# A minibinder against a YD-repeat protein

The starting design is a 65-residue, three-helix minibinder. Its first helix lies across the strands of the target, a Lactobacillales sequence with two YD repeats that may be one domain of a larger protein.

Target sequence: MKNDADNFVSEEVITQEGKTVVQKYEYDSLGQVTQMTVCDKNKKKELASYAYSYDLAGNKLTSTETINGKEQTTGFTYDDNNRLLSMKNDDQTIKYEYDKNGNRVKQSGTDEVLDYIYDTGNRLQ

Starting design: SKKEEKKEELLRLIMYIGLAEEAGIPFSEFIDPKGFEEFLSKQQKKGHSQREALKIVQKELIKLL

Co-folded model of the target and the binder:
């Protein structure tokens, strides 16, 4: 792993049946991931990337997904106890609620984006 | 095209798995908790830990790119 004192980068190389993908991770000086990139085997072409920004408490403020040059950004909000309150992009908003003990995660207000991700993960079995 | 859409889906999931396993982002951030629990239960019946299950899926996704 090659690092400088304030930020560092790691790579994972995965080869499966002749296909090789390089996954690169960038972190800020606090060890929080700021970017993940999936590249082809010769590292000349970025296939996709995912980026995060953070508030001073370490909560994620935004994530930006880039695939085929198209970006989609999701914004996050938090309550006073730093628990996730909502996720919002151009298409939908997902909201969460918690009980007085803080042990509860509420489901989304719309299911379309989450259902899409869930269906994709299941189809590959 | 449908071929291009499928590749985009594969890439998203490859990234989510990588973020979970390498960067410590809870995988439930990308998939609702109920769906994630069901997915893991299926893999655990096959004898896989959560980490092994996600790595197996990630390798299968890469084969399909």
């Amino acid at each position: 792993m090659k690092n400088d004192a304030d930020n560092f980068v790691s790579e994972e190389v995965i080869t499966q049946e002749g296909k090789t993908v390089v996954q690169k991770y960038e972190y800020d000086s606090l060890g929080q991931v700021t970017q993940m990139t999936v590249c082809d085997k010769n590292k000349k072409k970025e296939l996709a990337s995912y980026a995060y920004s953070y508030d001073l408490a370490g909560n994620k403020l935004t994530s930006t997904e880039t695939i085929n040059g198209k970006e989609q950004t999701t914004g996050f909000t938090y309550d006073d106890n730093n628990r996730l309150l909502s996720m919002k992009n151009d298409d939908q908003t997902i909201k969460y609620e918690y009980d007085k003990n803080g042990n509860r995660v509420k489901q989304s207000g719309t299911d379309e984006v989450l259902d899409y991700i869930y269906d994709t993960g299941n189809r590959l079995q | 095209s449908k071929k291009e859409e499928k590749k985009e889906e594969l890439l998203r999931l490859i990234m989510y798995i990588g973020l979970a396993e390498e960067a410590g982002i809870p995988f439930s951030e990308f998939i609702d908790p109920k769906g994630f629990e069901e997915f893991l239960s299926k893999q655990q019946k096959k004898g896989h830990s959560q980490r092994e299950a996600l790595k197996i899926v990630q390798k299968e996704l890469i084969k399909l790119l």

On binder helix 1, Leu11, Met15, Tyr16 and Leu19 meet a largely hydrophobic patch that includes target Met36, Val38, Leu47 and Tyr50, while Arg12 forms a salt bridge with target Glu65. Helix 3 reaches target Ile14, Gln16 and Val21.

Every structure and binding effect described here is computed, with nothing measured. Each mutant is made from, and compared with, the baseline, meaning the best design so far. Residues belong to the binder unless marked as the target's.

## Helix 1 and the target's strands

L11R/Q43S is strongly disfavored by the calculation. Leu11 on helix 1 rests against target Leu47, whereas Gln43 on helix 2 only grazes target Gln125. The mutant cannot be placed reliably, so its contacts are unknown. Putting a charge into a hydrophobic contact is a plausible cause, but the two mutations are not separated.

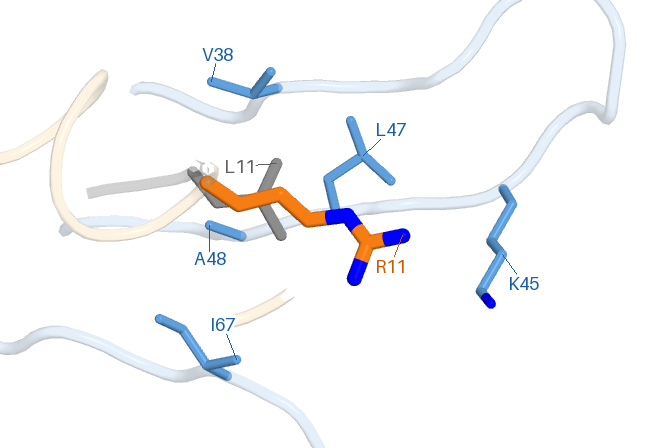
L11R near target Val38, Leu47 and Ile67, with the old side chain in gray, the new one in orange and the target's residues in blue. These views use one predicted model apiece and draw its polar contacts as dashes; some don't hold up in repeat predictions, and the text doesn't count them.

With R12K/G18S, predicted binding is weaker. Lys12 keeps both the salt bridge to target Glu65 and the contact with target Ile67. Further along helix 1, Gly18's backbone hydrogen bond to target Tyr25 gives way to one between Ser18 and target Gln23. That exchange may reflect limited room for a side chain, although either mutation could be responsible.

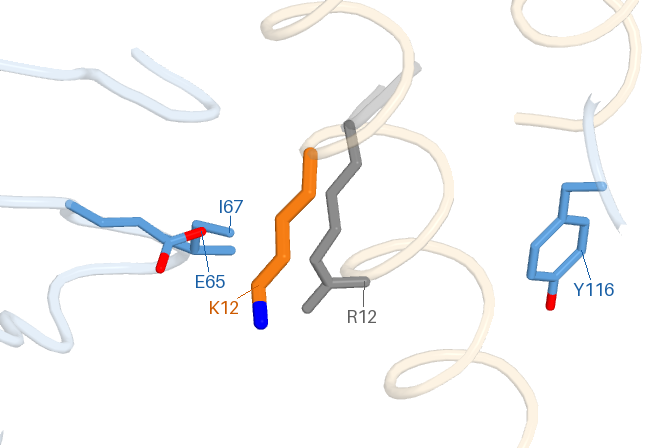
R12K beside target Glu65, Ile67 and Tyr116.

## The target's C-terminal region and the central patch

F39Y/V57F is favored by the calculation and becomes the baseline. On helix 2, Phe39 only brushes target Gly121, but Tyr39 lies against target Leu124. On helix 3, Val57 has no lasting contact, while the larger Phe57 reaches target Thr120 and Leu124. Helix 1 also gains contacts with target Tyr116 and Asn68, though Gln58 leaves target Ile14. The two rings probably help by covering more nonpolar surface, but neither can be credited alone.

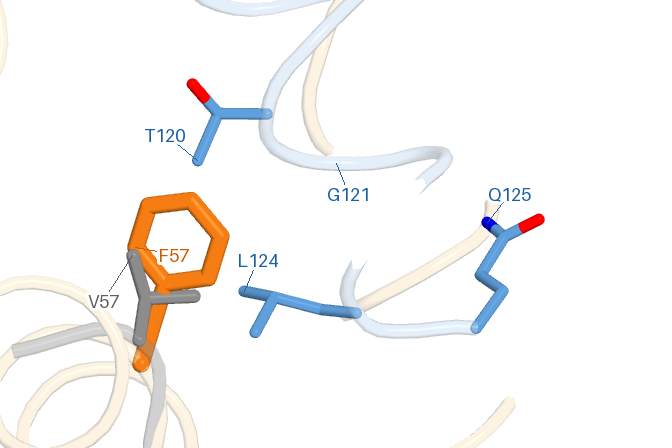
V57F with target Thr120, Gly121, Leu124 and Gln125.

E60W makes predicted binding much weaker. Glu60 on helix 3 touches target Leu124, and tryptophan keeps that contact while adding target Thr120. Elsewhere, Glu4 loses its hydrogen bond to target Asn68, and Glu22 and Ile25 each lose a contact. The larger side chain may disturb how the rest of the binder sits.

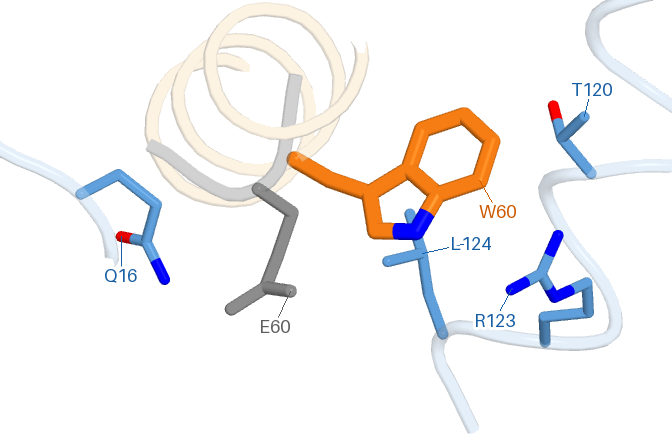
E60W among target Gln16, Thr120, Arg123 and Leu124.

The calculation strongly disfavors M15I on this baseline. Met15, in the middle of helix 1, spans target Met36, Val38, Ala48, Ser49, Tyr50 and Glu65. The shorter, branched isoleucine misses target Ser49 and Glu65. Hydrogen bonds from Tyr16 to target Glu65 and from Glu4 to target Asn68 also disappear, while Lys42 and Lys46 gain contacts. These wider changes may matter more than the lost reach itself.

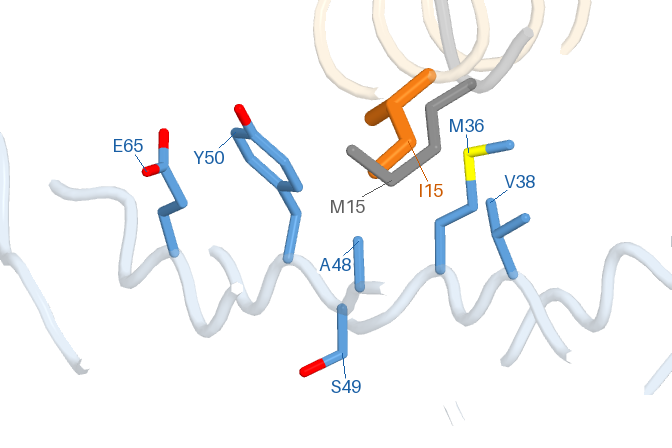
M15I against target Met36, Val38, Ala48, Ser49, Tyr50 and Glu65.

For E60R, predicted binding is weaker. Arginine gives up the contact with target Leu124 and finds no stable replacement, although Glu8 and Met15 gain contacts with target Asn68 and Ile67, respectively. Both substitutions at position 60 add bulk and remove a negative charge, and the contacts do not reveal which matters.

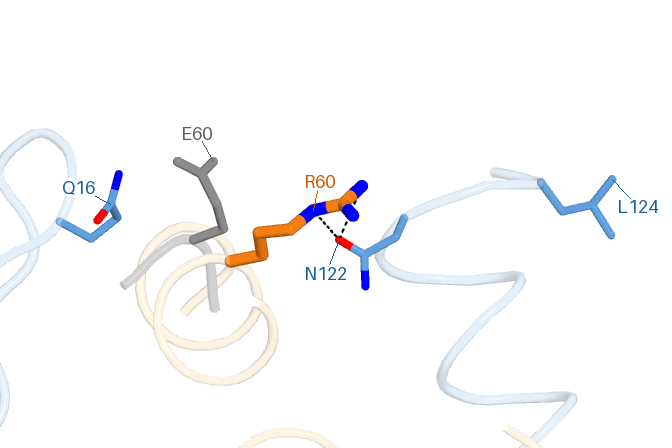
E60R near target Gln16, Asn122 and Leu124.

F57Y/L61P is heavily disfavored by the calculation. In the baseline, Phe57 covers target Thr120 and Leu124, and Leu61 just reaches target Thr120. No trustworthy binding arrangement emerges for the mutant. Proline lacks the backbone NH needed for helical hydrogen bonding and may disrupt helix 3, though the added hydroxyl at position 57 could also contribute.

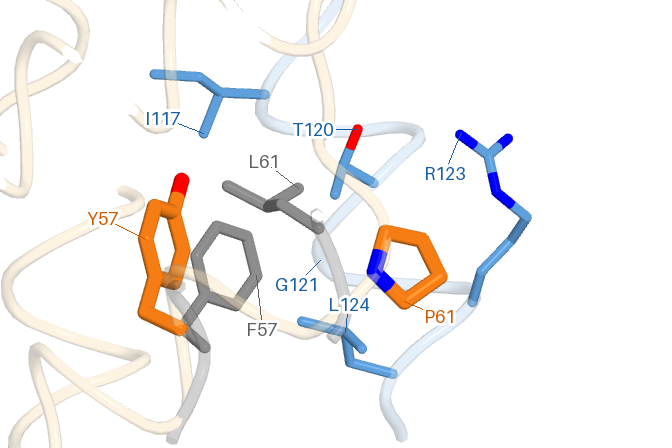
F57Y/L61P laid onto the earlier design's pose, near target Thr120, Gly121 and Leu124.

## The loop after helix 1 and the surrounding helices

D32M gives stronger predicted binding and is carried forward into the baseline. Both aspartate and methionine at this loop position touch target Leu114, but a flexible, nonpolar side chain is probably a better partner for leucine than a carboxylate is. The binder also shifts. Leu11 and Ile14 now meet target Val38 and Met15 reaches target Ile67, while helix 1 loses contacts with target Tyr116 and Asn68.

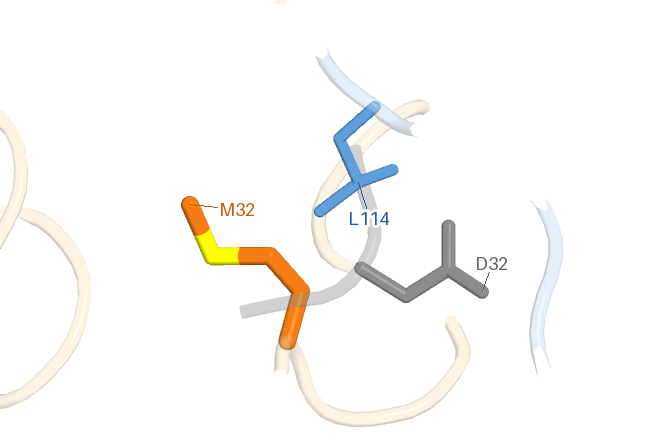
D32M beside target Leu114, with the old binder laid onto the new pose.

Predicted binding is far weaker with M15I/Y16K. Tyr16 normally lies against target Tyr50 and hydrogen-bonds to target Glu65, and lysine does neither. Ile15 loses target Ser49, Glu65 and Ile67 while gaining target Val38. The binder moves, drawing Leu11 and Ile14 off target Val38 and Leu19 off target Tyr50. New contacts elsewhere apparently cannot make up for this erosion of the central patch.

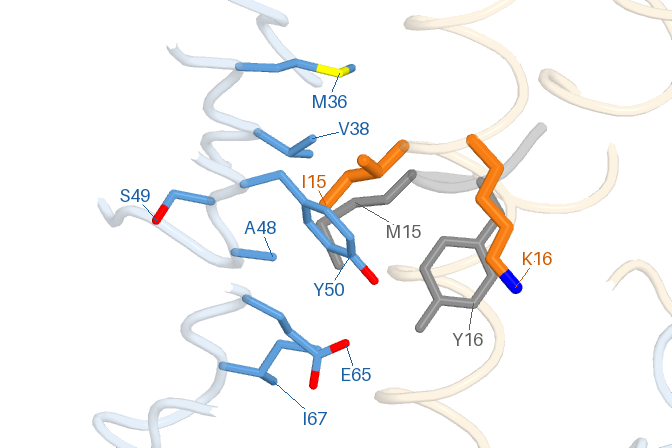
M15I/Y16K facing target Met36, Val38, Tyr50, Glu65 and Ile67.

K55R leaves predicted binding essentially unchanged, and the baseline stays. Neither side chain at this helix 3 position engages the target consistently, and the charge is conserved. Pro26 gains a contact with target Asn122 and Ile14 loses target Val38, with no evident net effect.

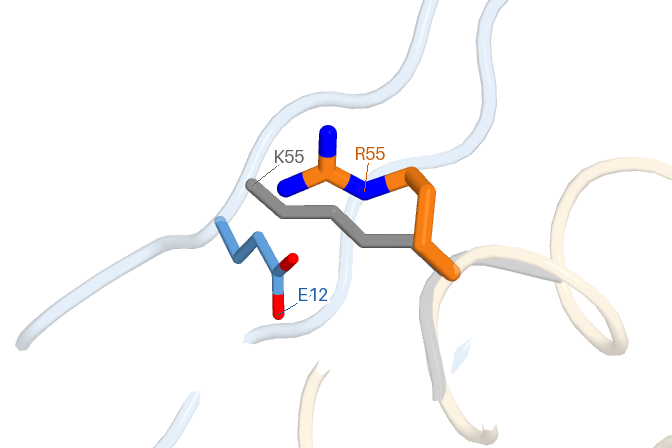
K55R and target Glu12.

The calculation is indifferent to S28E. This loop residue hydrogen-bonds to target Tyr96 through its backbone, and glutamate preserves the bond. That probably explains why a longer, charged side chain is tolerated.

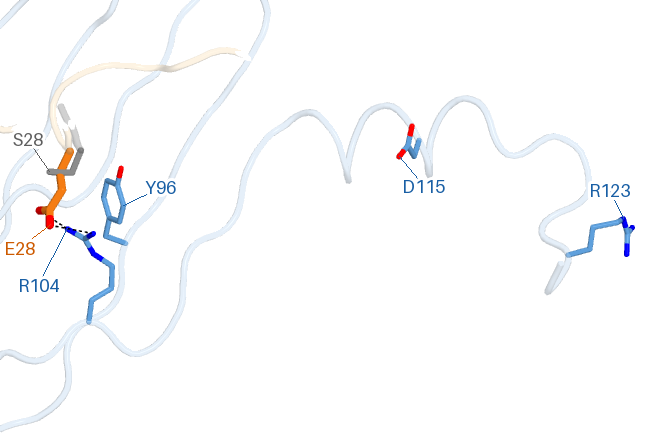
S28E near target Tyr96, Arg104, Asp115 and Arg123.

A23V/K55R is neither favored nor disfavored. At the end of helix 1, Ala23 touches target Val33, and valine adds target Tyr25 and Tyr27. Arg55 only skims target Glu12. The extra packing may be offset by losses nearby, since Glu22 gives up its backbone hydrogen bond to target Tyr27 and Ile25 leaves target Val33.

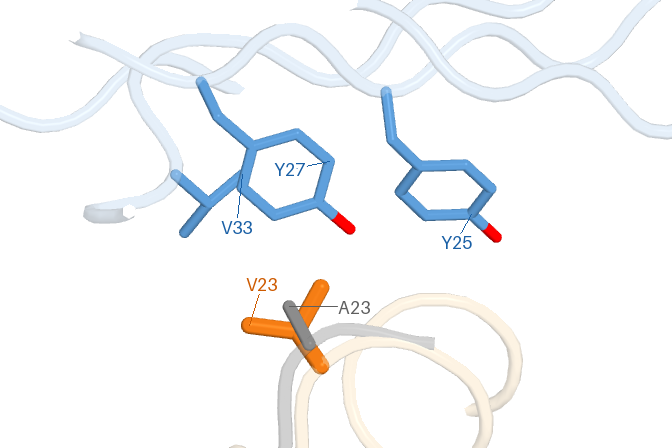
A23V against target Tyr25, Tyr27 and Val33.

M15I alone, now on the baseline containing Met32, makes little difference to predicted binding. Isoleucine retains only target Met36 and Tyr50, but Leu11 picks up target Ile67, and Tyr16 keeps its hydrogen bond to target Glu65. The cost of M15I therefore seems to depend on the surrounding interface. This result also points to Y16K, alone or in combination, as the source of the penalty in M15I/Y16K.

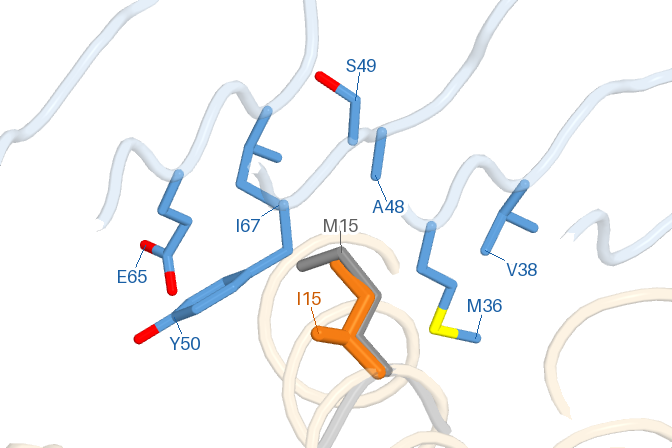
M15I with target Met36, Ala48, Ser49, Tyr50, Glu65 and Ile67.

## The rim and center of the helix 1 interface

With E22N, predicted binding stays about the same. Glu22, late in helix 1, sits near the like charge of target Glu12. Asparagine removes that pairing, hydrogen-bonds to target Glu12 and Tyr25, and touches target Val9. However, the backbone bond to target Tyr27 goes, as does Ile14's contact with target Val38, so gains and losses may cancel.

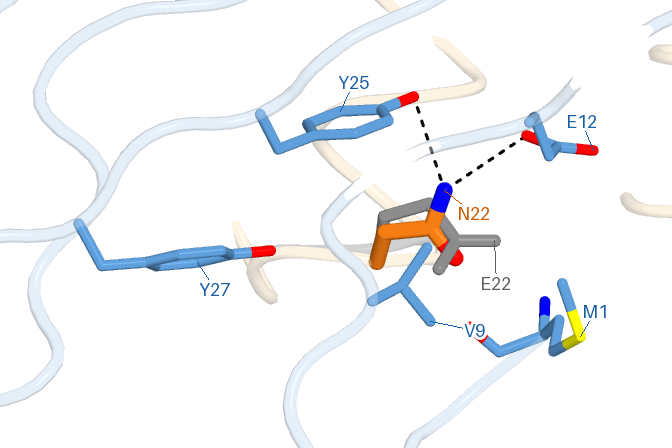
E22N among target Val9, Glu12, Tyr25 and Tyr27.

E22N/G35E is also neutral in the calculation. Asn22 again touches target Val9 and hydrogen-bonds to target Tyr25, while target Glu12 now forms a salt bridge with Arg51. Loop position 35 stays clear of the target as either glycine or glutamate. Even a new salt bridge brings no overall advantage here.

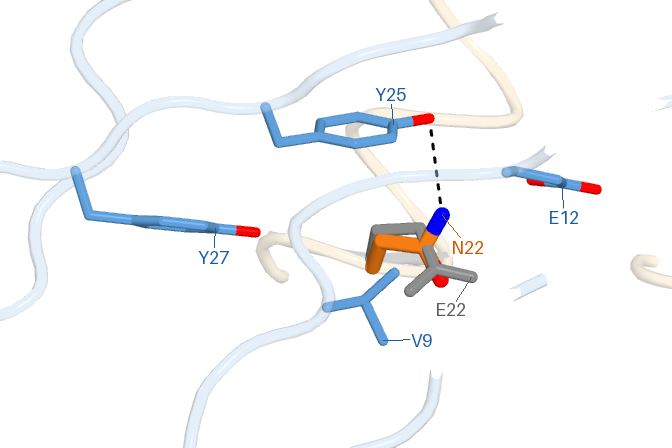
E22N beside target Val9, Glu12, Tyr25 and Tyr27.

Predicted binding hardly moves with M15I/K63E. Ile15 again holds just target Met36 and Tyr50. Position 63 on helix 3 only grazes target Gln16 and Lys19 with either charge, which may explain why the reversal is tolerated. Arg51 pairs with target Glu12, while Ile14 and Leu19 lose target Val38 and Tyr52, respectively.

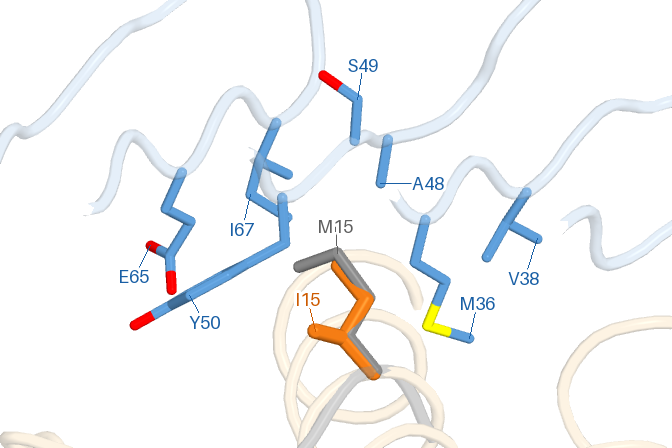
M15I facing target Met36, Val38, Tyr50 and Ile67.

The calculation shows no clear preference for K7I/A23V over the baseline. Position 7 on helix 1 has no persistent partner on the target before or after mutation. Val23 repeats its earlier trade, adding target Tyr25 and Tyr27 while Glu22 loses its backbone bond and Ile25 loses target Val33.

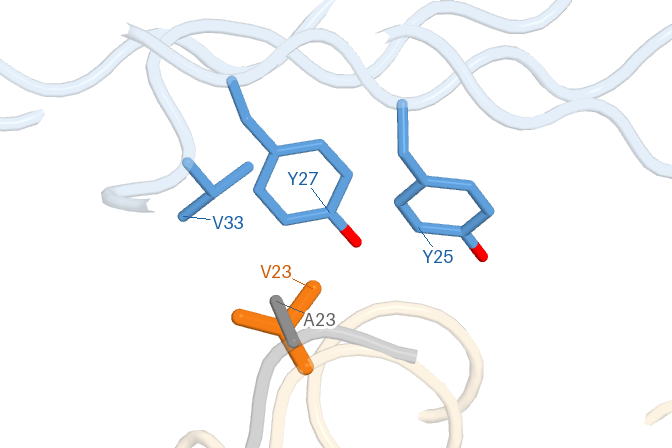
A23V next to target Tyr25, Tyr27 and Val33.

E29K leads to much weaker predicted binding. Glu29, in the loop after helix 1, forms a salt bridge with target Lys60, whereas Lys29 finds no stable partner. The binder shifts, and both Met15 and Tyr16 lose target Glu65. Replacing attraction with likely repulsion may release an anchor that also positions helix 1.

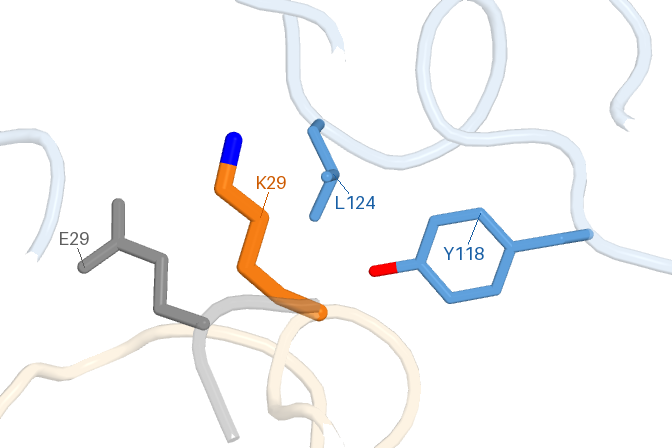
E29K with target Tyr118 and Leu124, the old binder laid onto the new pose.

L11I/M15H is strongly disfavored by the calculation. Leu11 covers target Val38, Leu47 and Ala48, but isoleucine keeps only target Leu47. His15 retains target Tyr50 and hydrogen-bonds to target Tyr52, abandoning methionine's other partners, including target Met36. As the binder moves, Tyr16 exchanges target Tyr50 and Glu65 for hydrogen bonds to target Thr74 and Asn89. Polar contacts seem a poor substitute for the lost hydrophobic packing, although the two mutations' shares are unknown.

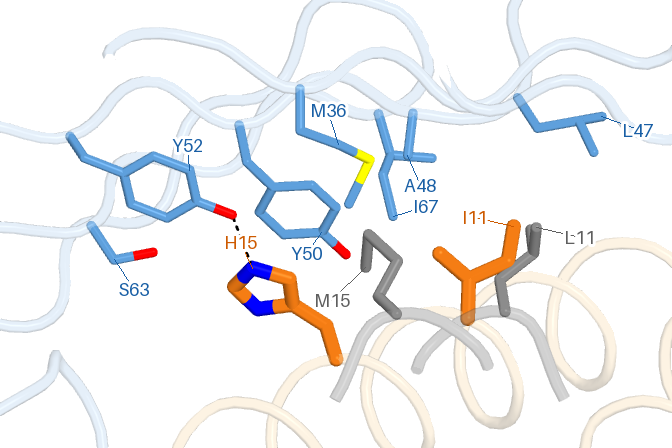
L11I/M15H among target Met36, Leu47, Ala48, Tyr50 and Tyr52.

## The assembled interface

The best design overall carries D32M/F39Y/V57F. Its predicted binding is far stronger than that of the starting design, and its interface is modelled with confidence.

Final design: SKKEEKKEELLRLIMYIGLAEEAGIPFSEFIMPKGFEEYLSKQQKKGHSQREALKIFQKELIKLL

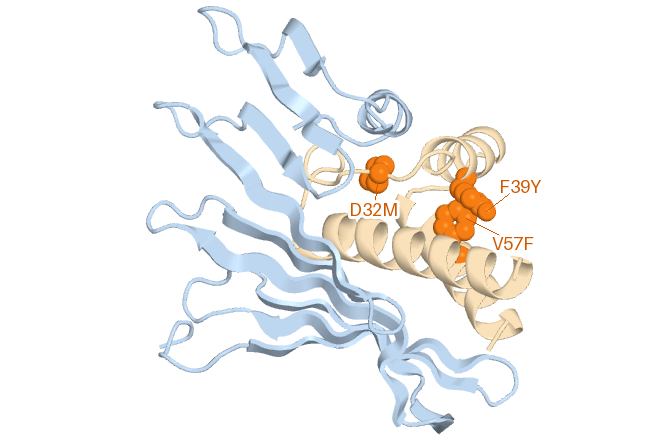
The whole final complex, with the target in pale blue, the binder in pale orange and the side chains that differ from the start as orange spheres.

The predictions favor a hydrophobic face on helix 1, with Leu11, Met15 and Leu19 covering the patch around target Met36, Val38, Leu47 and Tyr50. Methionine is the safer choice at position 15, since isoleucine is tolerated only in some settings. Tyr16 supplies a ring for target Tyr50 and a hydrogen bond to target Glu65, which also pairs with Arg12. Gly18 and Ser28 contribute backbone hydrogen bonds.

In the loop, the calculation favors an acid at position 29 for target Lys60 and a nonpolar side chain at position 32 for target Leu114, next to the hydrophobic contacts of Phe27, Phe30 and Ile31. Tyr39 and Phe57 are favored as a pair, although neither is among the final model's main contacts. Helix 3 holds the edge through Gln58, Lys59 and Ile62.

The changes at positions 7, 22, 23, 28, 35, 55 and 63 offer no predicted gain. The predictions argue against reversing the charge at position 29 or replacing Glu60 with tryptophan or arginine. With less certainty, because these come from paired mutations, they also discourage charged or polar replacements at positions 11, 15 and 16, serine at position 18, and proline within helix 3.